# Fitting an antibody to an N-acetyltransferase

The surface this antibody covers runs from the end of a helix into a loop with exposed acidic side chains, then across neighbouring strands and a second acidic loop. It belongs to an N-acetyltransferase from Betaproteobacteria. All structures and effects here are expectations from computer modelling, not measurements, and real binding may differ.

Target sequence: METMTAAIYATRVHLRLLVEDDLEMTLAWRNRDEVRRWFKQSDVISLESHRAWFTKHQLVDDAFMFVVEENATNAPVGQVSIYAIDREVGEAEVGRFIAAPGISGQGYMRDAISALVHFAFSDLRLQRVYLEVLADNARAIRLYESLAFRKHGEHDGLVVMELRAG

Starting antibody variable domains: VH: QVQLVESGGGVVQPGRSLRLSCAASGFIFDFYNMHWVRQAPGKGLEWVALIKLLEDRKYYSDSVKGRFTISRDNSKNTLYLQLKSLRPDDTAVYYCVGSINKISKQGNVHWGQGTLVTVSS VL: DIQMTQSPSSLSASIGDRVTITCRASRHIDKRLNWYQHKPGRAPKLLIYEVSKLKAGVPSRFSGSGSGTDFTFTISSLQPEDFATYYCQQLSSRSWAFGGGTKVDIK

Residues are numbered sequentially along each chain. Each round modifies the incumbent, the best design so far, and is compared with it.

## Round 1

With lysine in place of both heavy-chain Ile103 and light-chain Asp30, is affinity likely to rise or fall?

Prediction: It is likely to fall sharply.

Ile103 rests against target Glu2, and its backbone hydrogen-bonds to target Asp61. Asp30 also lies near Glu2, so positive charges look attractive here. Yet the variant finds no reliable binding position, and the contacts do not explain why.

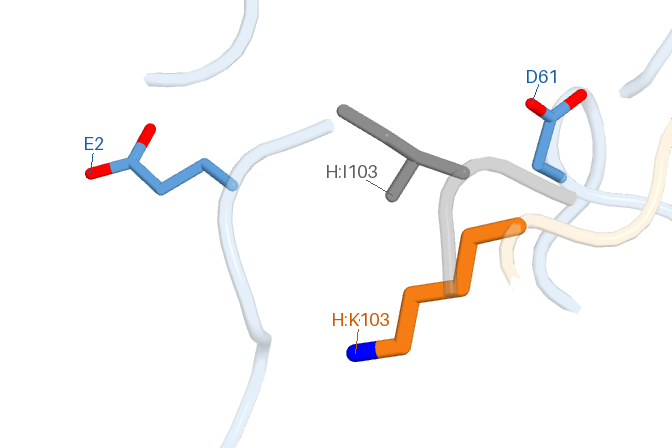
Lysine in place of heavy-chain Ile103 near target Glu2 and Asp61, with the old side chain gray, the new one orange and target residues blue. These views use one predicted model apiece and draw its polar contacts as dashes; the text goes by what most predictions agree on, which may be fewer bonds.

## Round 2

Does the antibody attach better with serine in place of both heavy-chain Phe31 and light-chain Arg32?

Prediction: No, it attaches far less well.

Phe31 covers Thr55, Lys56 and Leu59 on the target helix, while Arg32 forms a salt bridge with target Asp61. Serine offers neither bulk nor charge, and either loss could explain why the modelled placement becomes uncertain.

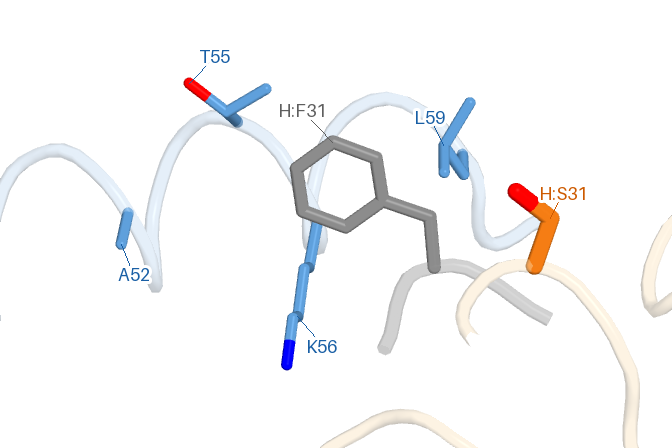
Serine in place of heavy-chain Phe31 near target Thr55, Lys56 and Leu59.

## Round 3

What is the impact of glutamine in place of heavy-chain Glu55 and valine in place of heavy-chain Ile103?

Prediction: Strongly negative, most likely.

Glutamine lacks the charge that pairs Glu55 with target Arg96, and valine shortens the side chain beside target Glu2. Both substitutions look conservative, but together they leave no convincing complex.

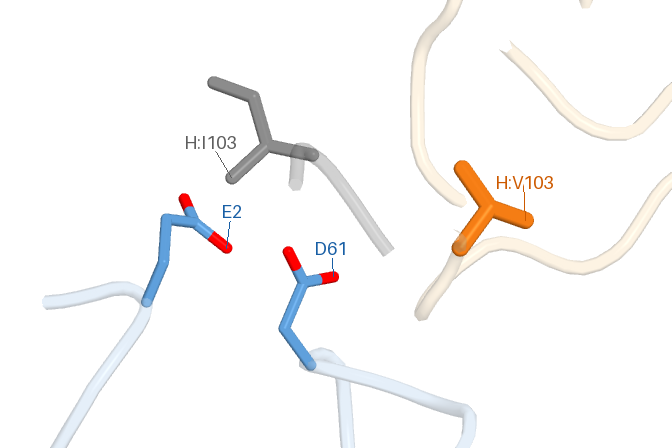
Valine in place of heavy-chain Ile103, overlaid on the earlier design's pose near target Glu2 and Asp61.

## Round 4

Is tyrosine in place of heavy-chain Leu53, with serine in place of heavy-chain Lys105, deleterious to binding?

Prediction: Yes, severely.

Leu53 sits against target Lys56 and Val60, whereas Lys105 has no consistent partner. The variant cannot be placed with confidence. A rigid ring may fit poorly in leucine's space, though removing the lysine could also matter.

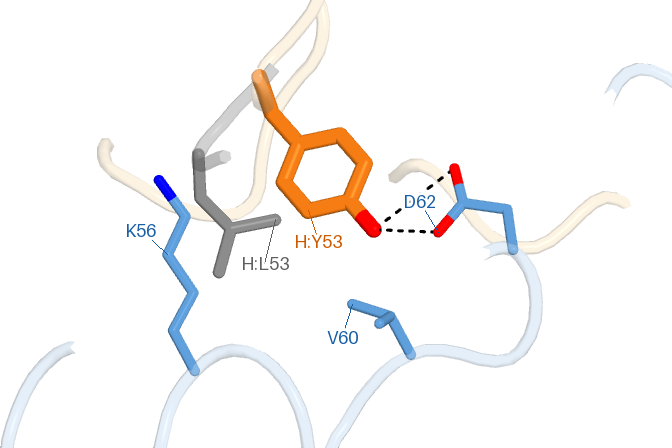
Tyrosine in place of heavy-chain Leu53 near target Lys56, Val60 and Asp62.

## Round 5

Is affinity gained or lost with glycine in place of heavy-chain Asp30 and alanine in place of heavy-chain Phe31?

Prediction: Much affinity is likely to be lost.

Asp30 only grazes target Lys56, but Phe31 lies along the helix. No dependable binding arrangement emerges, perhaps because alanine offers little surface and glycine loosens the antibody loop.

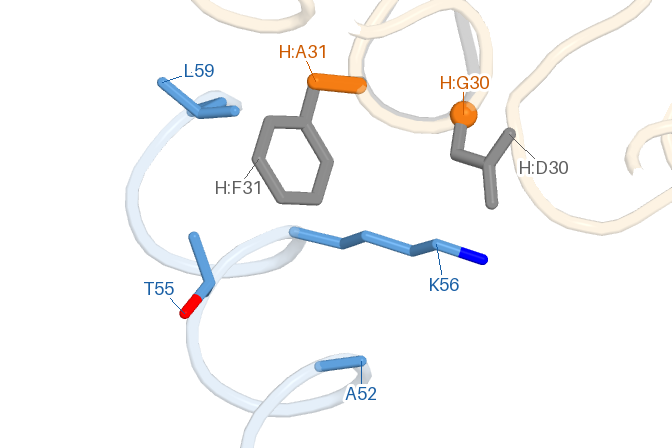
Glycine and alanine in place of heavy-chain Asp30 and Phe31, overlaid on the earlier design's pose near target Thr55, Lys56 and Leu59.

## Round 6

Does attachment improve with asparagine in place of heavy-chain Phe31 and glutamine in place of heavy-chain Asn101?

Prediction: Yes, it attaches better.

Asn31 keeps only target Leu59 among the ring's partners. Where Asn101 brushed target Asp61, the longer Gln101 lies against target Val60 and hydrogen-bonds to Asp62. Heavy-chain Lys102 gains a backbone-to-backbone hydrogen bond with Leu59, while light-chain Arg27 loses its bond to the target's Glu88 backbone.

A closer fit to the acidic loop may outweigh the lost helix contact, although neither substitution can be credited alone. Both enter the incumbent.

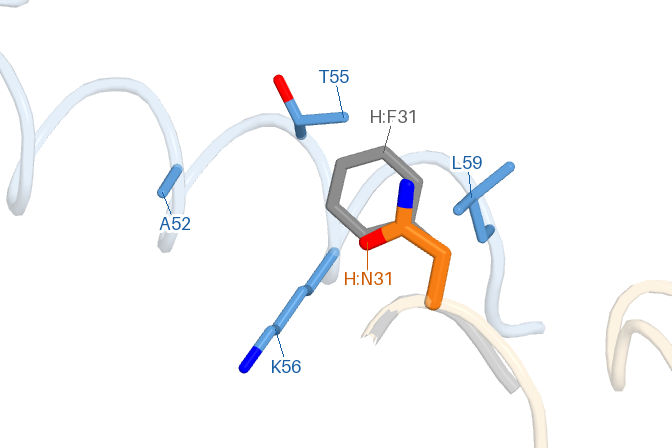
Asparagine in place of heavy-chain Phe31 near target Thr55, Lys56 and Leu59.

## Round 7

How does serine in place of heavy-chain Asn31 affect binding?

Prediction: Negatively, most likely.

Asparagine rests on target Leu59, which serine hardly reaches. This lone substitution suggests that the position needs some length, in keeping with the earlier serine and alanine variants.

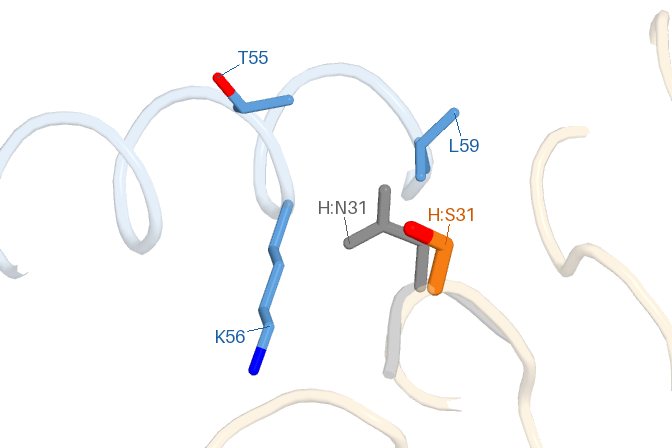
Serine in place of heavy-chain Asn31 near target Thr55, Lys56 and Leu59.

## Round 8

Is it harmful to put leucine in place of heavy-chain Asn31 and lysine in place of light-chain Arg32?

Prediction: Yes, very harmful.

Leucine still meets target Leu59, and lysine still pairs with target Asp61. Heavy-chain Gln101 gains a hydrogen bond to Asp61 as heavy-chain Lys102 stops resting against it. These modest shifts do not explain so large a setback.

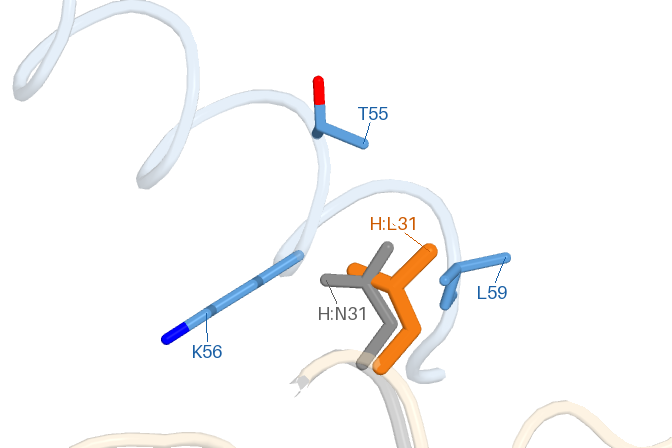
Leucine in place of heavy-chain Asn31 near target Thr55, Lys56 and Leu59.

## Round 9

Is tryptophan in place of heavy-chain Lys52 likely to raise or lower affinity?

Prediction: It is likely to lower affinity.

The salt bridge from Lys52 to target Asp62 gives way to ring contact with target Val60 and Asp62. Heavy-chain Arg57 abandons target Glu93 for Asp62, and heavy-chain Leu54 leaves Val60. Heavy-chain Gln101 shifts its hydrogen bond from Asp62 to the target's Asp61 backbone. Added bulk apparently cannot repay the lost charge and the disturbance to its neighbours.

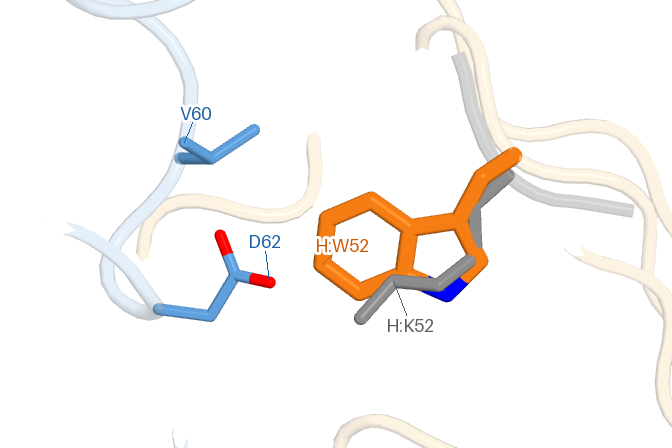
Tryptophan in place of heavy-chain Lys52 near target Val60 and Asp62.

## Round 10

Does the antibody hold on better with glycine in place of heavy-chain Leu53 and leucine in place of heavy-chain Ile100?

Prediction: No, far less well.

Glycine removes the side chain against target Lys56 and Val60, and leucine reshapes the one against target Leu59. The binding position becomes unreliable. Alongside round 4, this suggests that position 53 suits a medium-sized hydrophobic residue, though it is never changed alone.

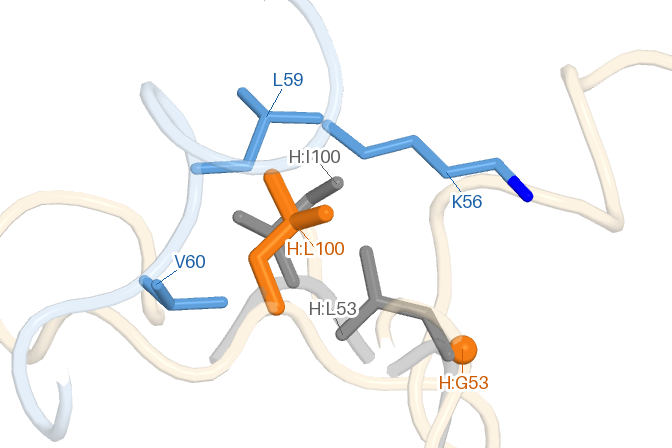
Glycine and leucine in place of heavy-chain Leu53 and Ile100 near target Lys56, Leu59 and Val60.

## Round 11

What is the effect of glutamate in place of heavy-chain Arg57 and asparagine in place of light-chain Arg94?

Prediction: Very negative, most likely.

Arg57 lies on target Ala84 and pairs with Glu93, while glutamate finds no lasting contact. Asn94 hydrogen-bonds to target Asp86, replacing salt bridges to Asp86 and Glu91. Elsewhere, light-chain Arg32 approaches the like-charged target Arg87, and heavy-chain Leu53 takes over from heavy-chain Lys105 at target Leu59. Facing an acidic patch with another acid plausibly contributes to the loss.

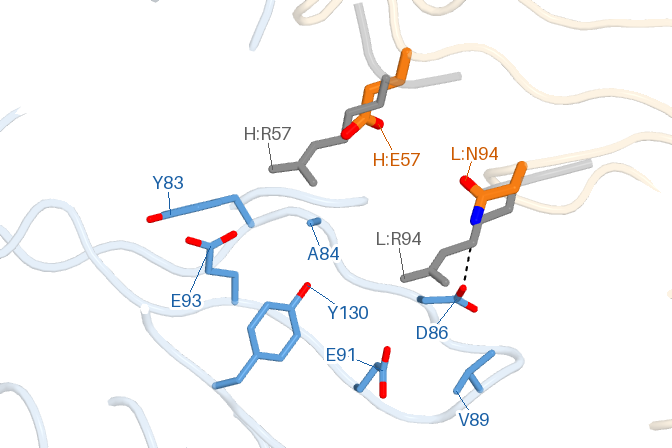
Glutamate in place of heavy-chain Arg57 and asparagine in place of light-chain Arg94 near target Ala84, Asp86, Glu91 and Glu93.

## Round 12

Is valine in place of heavy-chain Asn31, with arginine in place of light-chain Ser92, detrimental?

Prediction: Yes, markedly.

Valine keeps contact with target Leu59, although heavy-chain Lys105 loses it. Ser92 hydrogen-bonds to target Glu88, but arginine merely skims target Arg87. Light-chain Ser93 also loses its bond to the target's Ile85 backbone, and light-chain Arg94 its bridge to target Glu91. The long cation may unsettle this light-chain loop, though valine could share the blame.

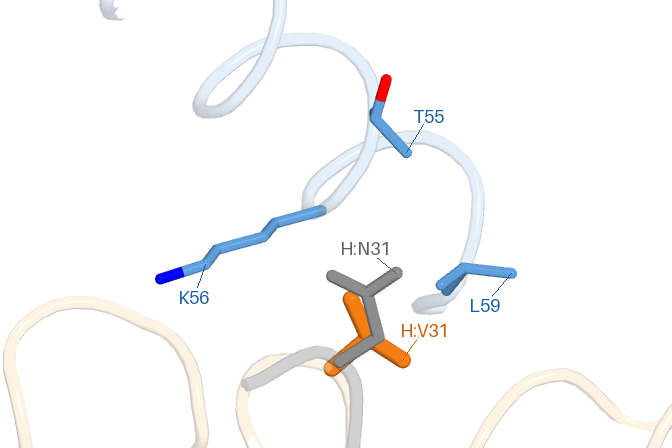
Valine in place of heavy-chain Asn31 near target Thr55, Lys56 and Leu59.

## Round 13

Does affinity rise or fall with tyrosine in place of heavy-chain Arg57 and valine in place of heavy-chain Gln101?

Prediction: It probably falls steeply.

Tyrosine cannot reproduce the salt bridge to target Glu93, nor can valine's side chain hydrogen-bond to target Asp62. Stripping partners from these acids may be why no trustworthy complex forms.

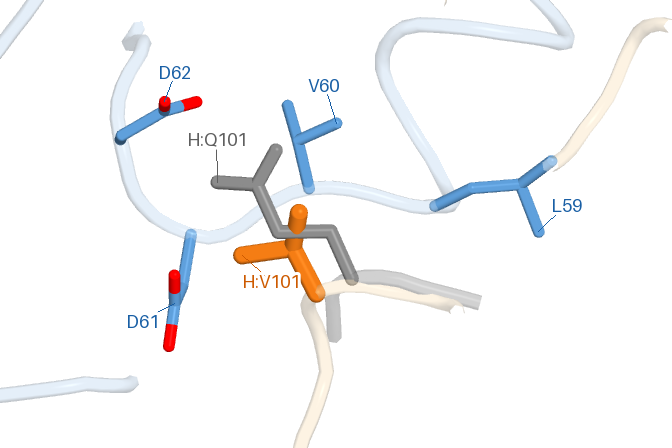
Valine in place of heavy-chain Gln101 near target Leu59, Val60, Asp61 and Asp62.

## Round 14

Is attachment stronger with proline in place of light-chain Ser93 and glutamine in place of light-chain Arg94?

Prediction: Yes, it is stronger.

Pro93 settles against target Asp62, and Gln94 inherits serine's hydrogen bond to the target's Ile85 backbone. Gln94 still rests on target Asp86, without arginine's salt bridges. Heavy-chain Gln101 adds a bond to target Asp61, while heavy-chain Lys102 leaves target Val60.

Proline may stiffen the loop in a shape that suits glutamine, and exposed salt bridges are often worth little. Both substitutions join the incumbent.

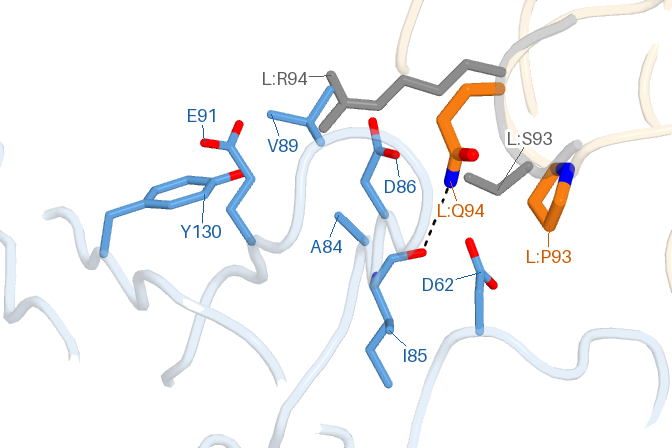
Proline and glutamine in place of light-chain Ser93 and Arg94 near target Asp62, Ile85 and Asp86.

## Round 15

What is the impact of lysine in place of heavy-chain Arg57 and aspartate in place of light-chain Glu50?

Prediction: Heavily negative, most likely.

Both charges are preserved, yet the antibody's placement becomes doubtful. Glu50 has no regular target partner, so suspicion falls on Arg57, whose flat, branched tip may suit target Ala84 and Glu93. That fits rounds 11 and 13, although each also changes another residue.

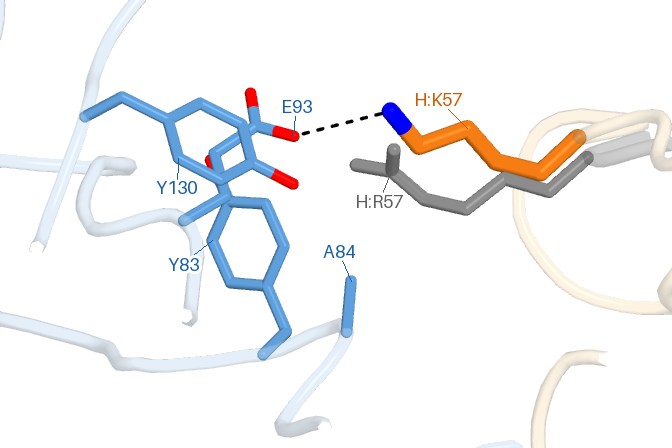
Lysine in place of heavy-chain Arg57 near target Tyr83, Ala84, Glu93 and Tyr130.

## Round 16

Is phenylalanine in place of heavy-chain Asn31, with arginine in place of light-chain Gln94, deleterious?

Prediction: Yes, it is deleterious.

These reversions restore the ring's contact with target Thr55 and Lys56, and the salt bridges to target Asp86 and Glu91. However, position 94 loses its bond to the target's Ile85 backbone. In the heavy chain, Leu53, Glu55 and Gln101 release target Val60, Arg96 and Asp61 respectively. Local gains seem to cost fit elsewhere.

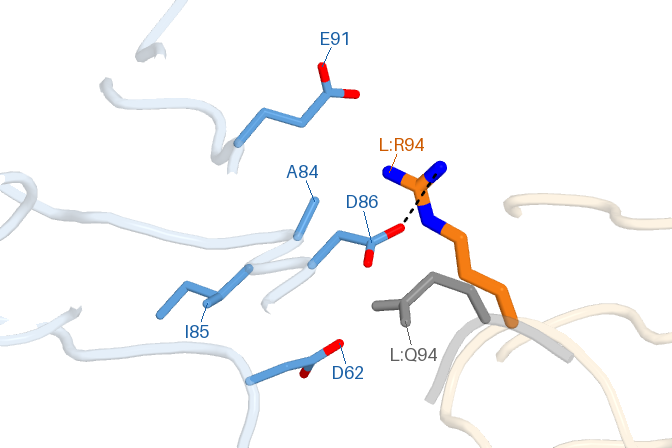
Arginine in place of light-chain Gln94 near target Ile85, Asp86 and Glu91.

## Round 17

Is affinity likely to be gained or lost with alanine in place of heavy-chain Gln106?

Prediction: It is likely to be gained.

Neither residue touches the target consistently. Heavy-chain Lys102 regains target Val60, while heavy-chain Lys105 leaves target Leu59. The contacts do not settle the cause, which may be a change in the antibody loop's shape. Alanine is kept.

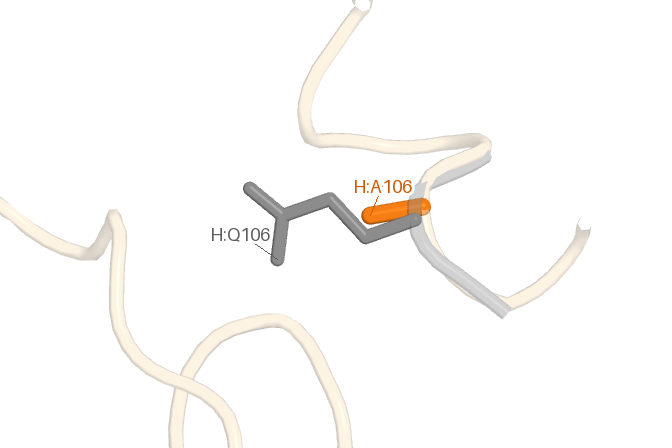
Alanine in place of heavy-chain Gln106, with no target residue near enough to draw.

## What this target wants

The best design carries heavy-chain Asn31, Gln101 and Ala106 with light-chain Pro93 and Gln94. It is predicted to bind far better than the starting antibody, with a confidently modelled interface.

Final sequences: VH: QVQLVESGGGVVQPGRSLRLSCAASGFIFDNYNMHWVRQAPGKGLEWVALIKLLEDRKYYSDSVKGRFTISRDNSKNTLYLQLKSLRPDDTAVYYCVGSIQKISKAGNVHWGQGTLVTVSS VL: DIQMTQSPSSLSASIGDRVTITCRASRHIDKRLNWYQHKPGRAPKLLIYEVSKLKAGVPSRFSGSGSGTDFTFTISSLQPEDFATYYCQQLSPQSWAFGGGTKVDIK

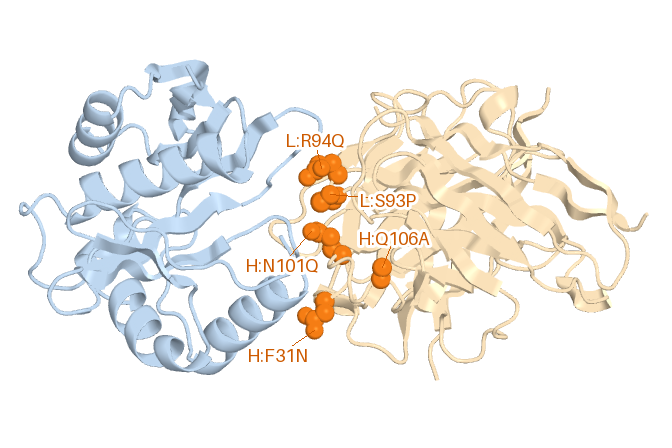
The final complex, with the target pale blue, the antibody pale orange and side chains that differ from the start as orange spheres.

Against target Lys56, Leu59 and Val60, the predictions favor medium-sized hydrophobic side chains: heavy-chain Leu53, Leu54 and Ile100. At heavy-chain position 31, asparagine beats serine directly, and hydrophobic alternatives fare worse in the combinations tried.

For the target's acids, they favor heavy-chain Lys52 at Asp62, heavy-chain Arg57 at Glu93 and light-chain Arg32 at Asp61. Heavy-chain Gln101 bonds to both aspartates, supported by backbone bonds from heavy-chain Lys102 and Ile103. Along target Ile85 to Glu88, neutral hydrogen-bonding side chains are preferred at light-chain Ser92 and Gln94, with Pro93 between them. A small residue suits heavy-chain position 106.

The predictions discourage replacing heavy-chain Lys52 with a bulky ring, greatly resizing heavy-chain Leu53, exchanging heavy-chain Arg57 even for lysine, or adding positive charge merely because the surface is acidic. Most of these cautions rest on paired substitutions, so the blame on any single residue remains tentative.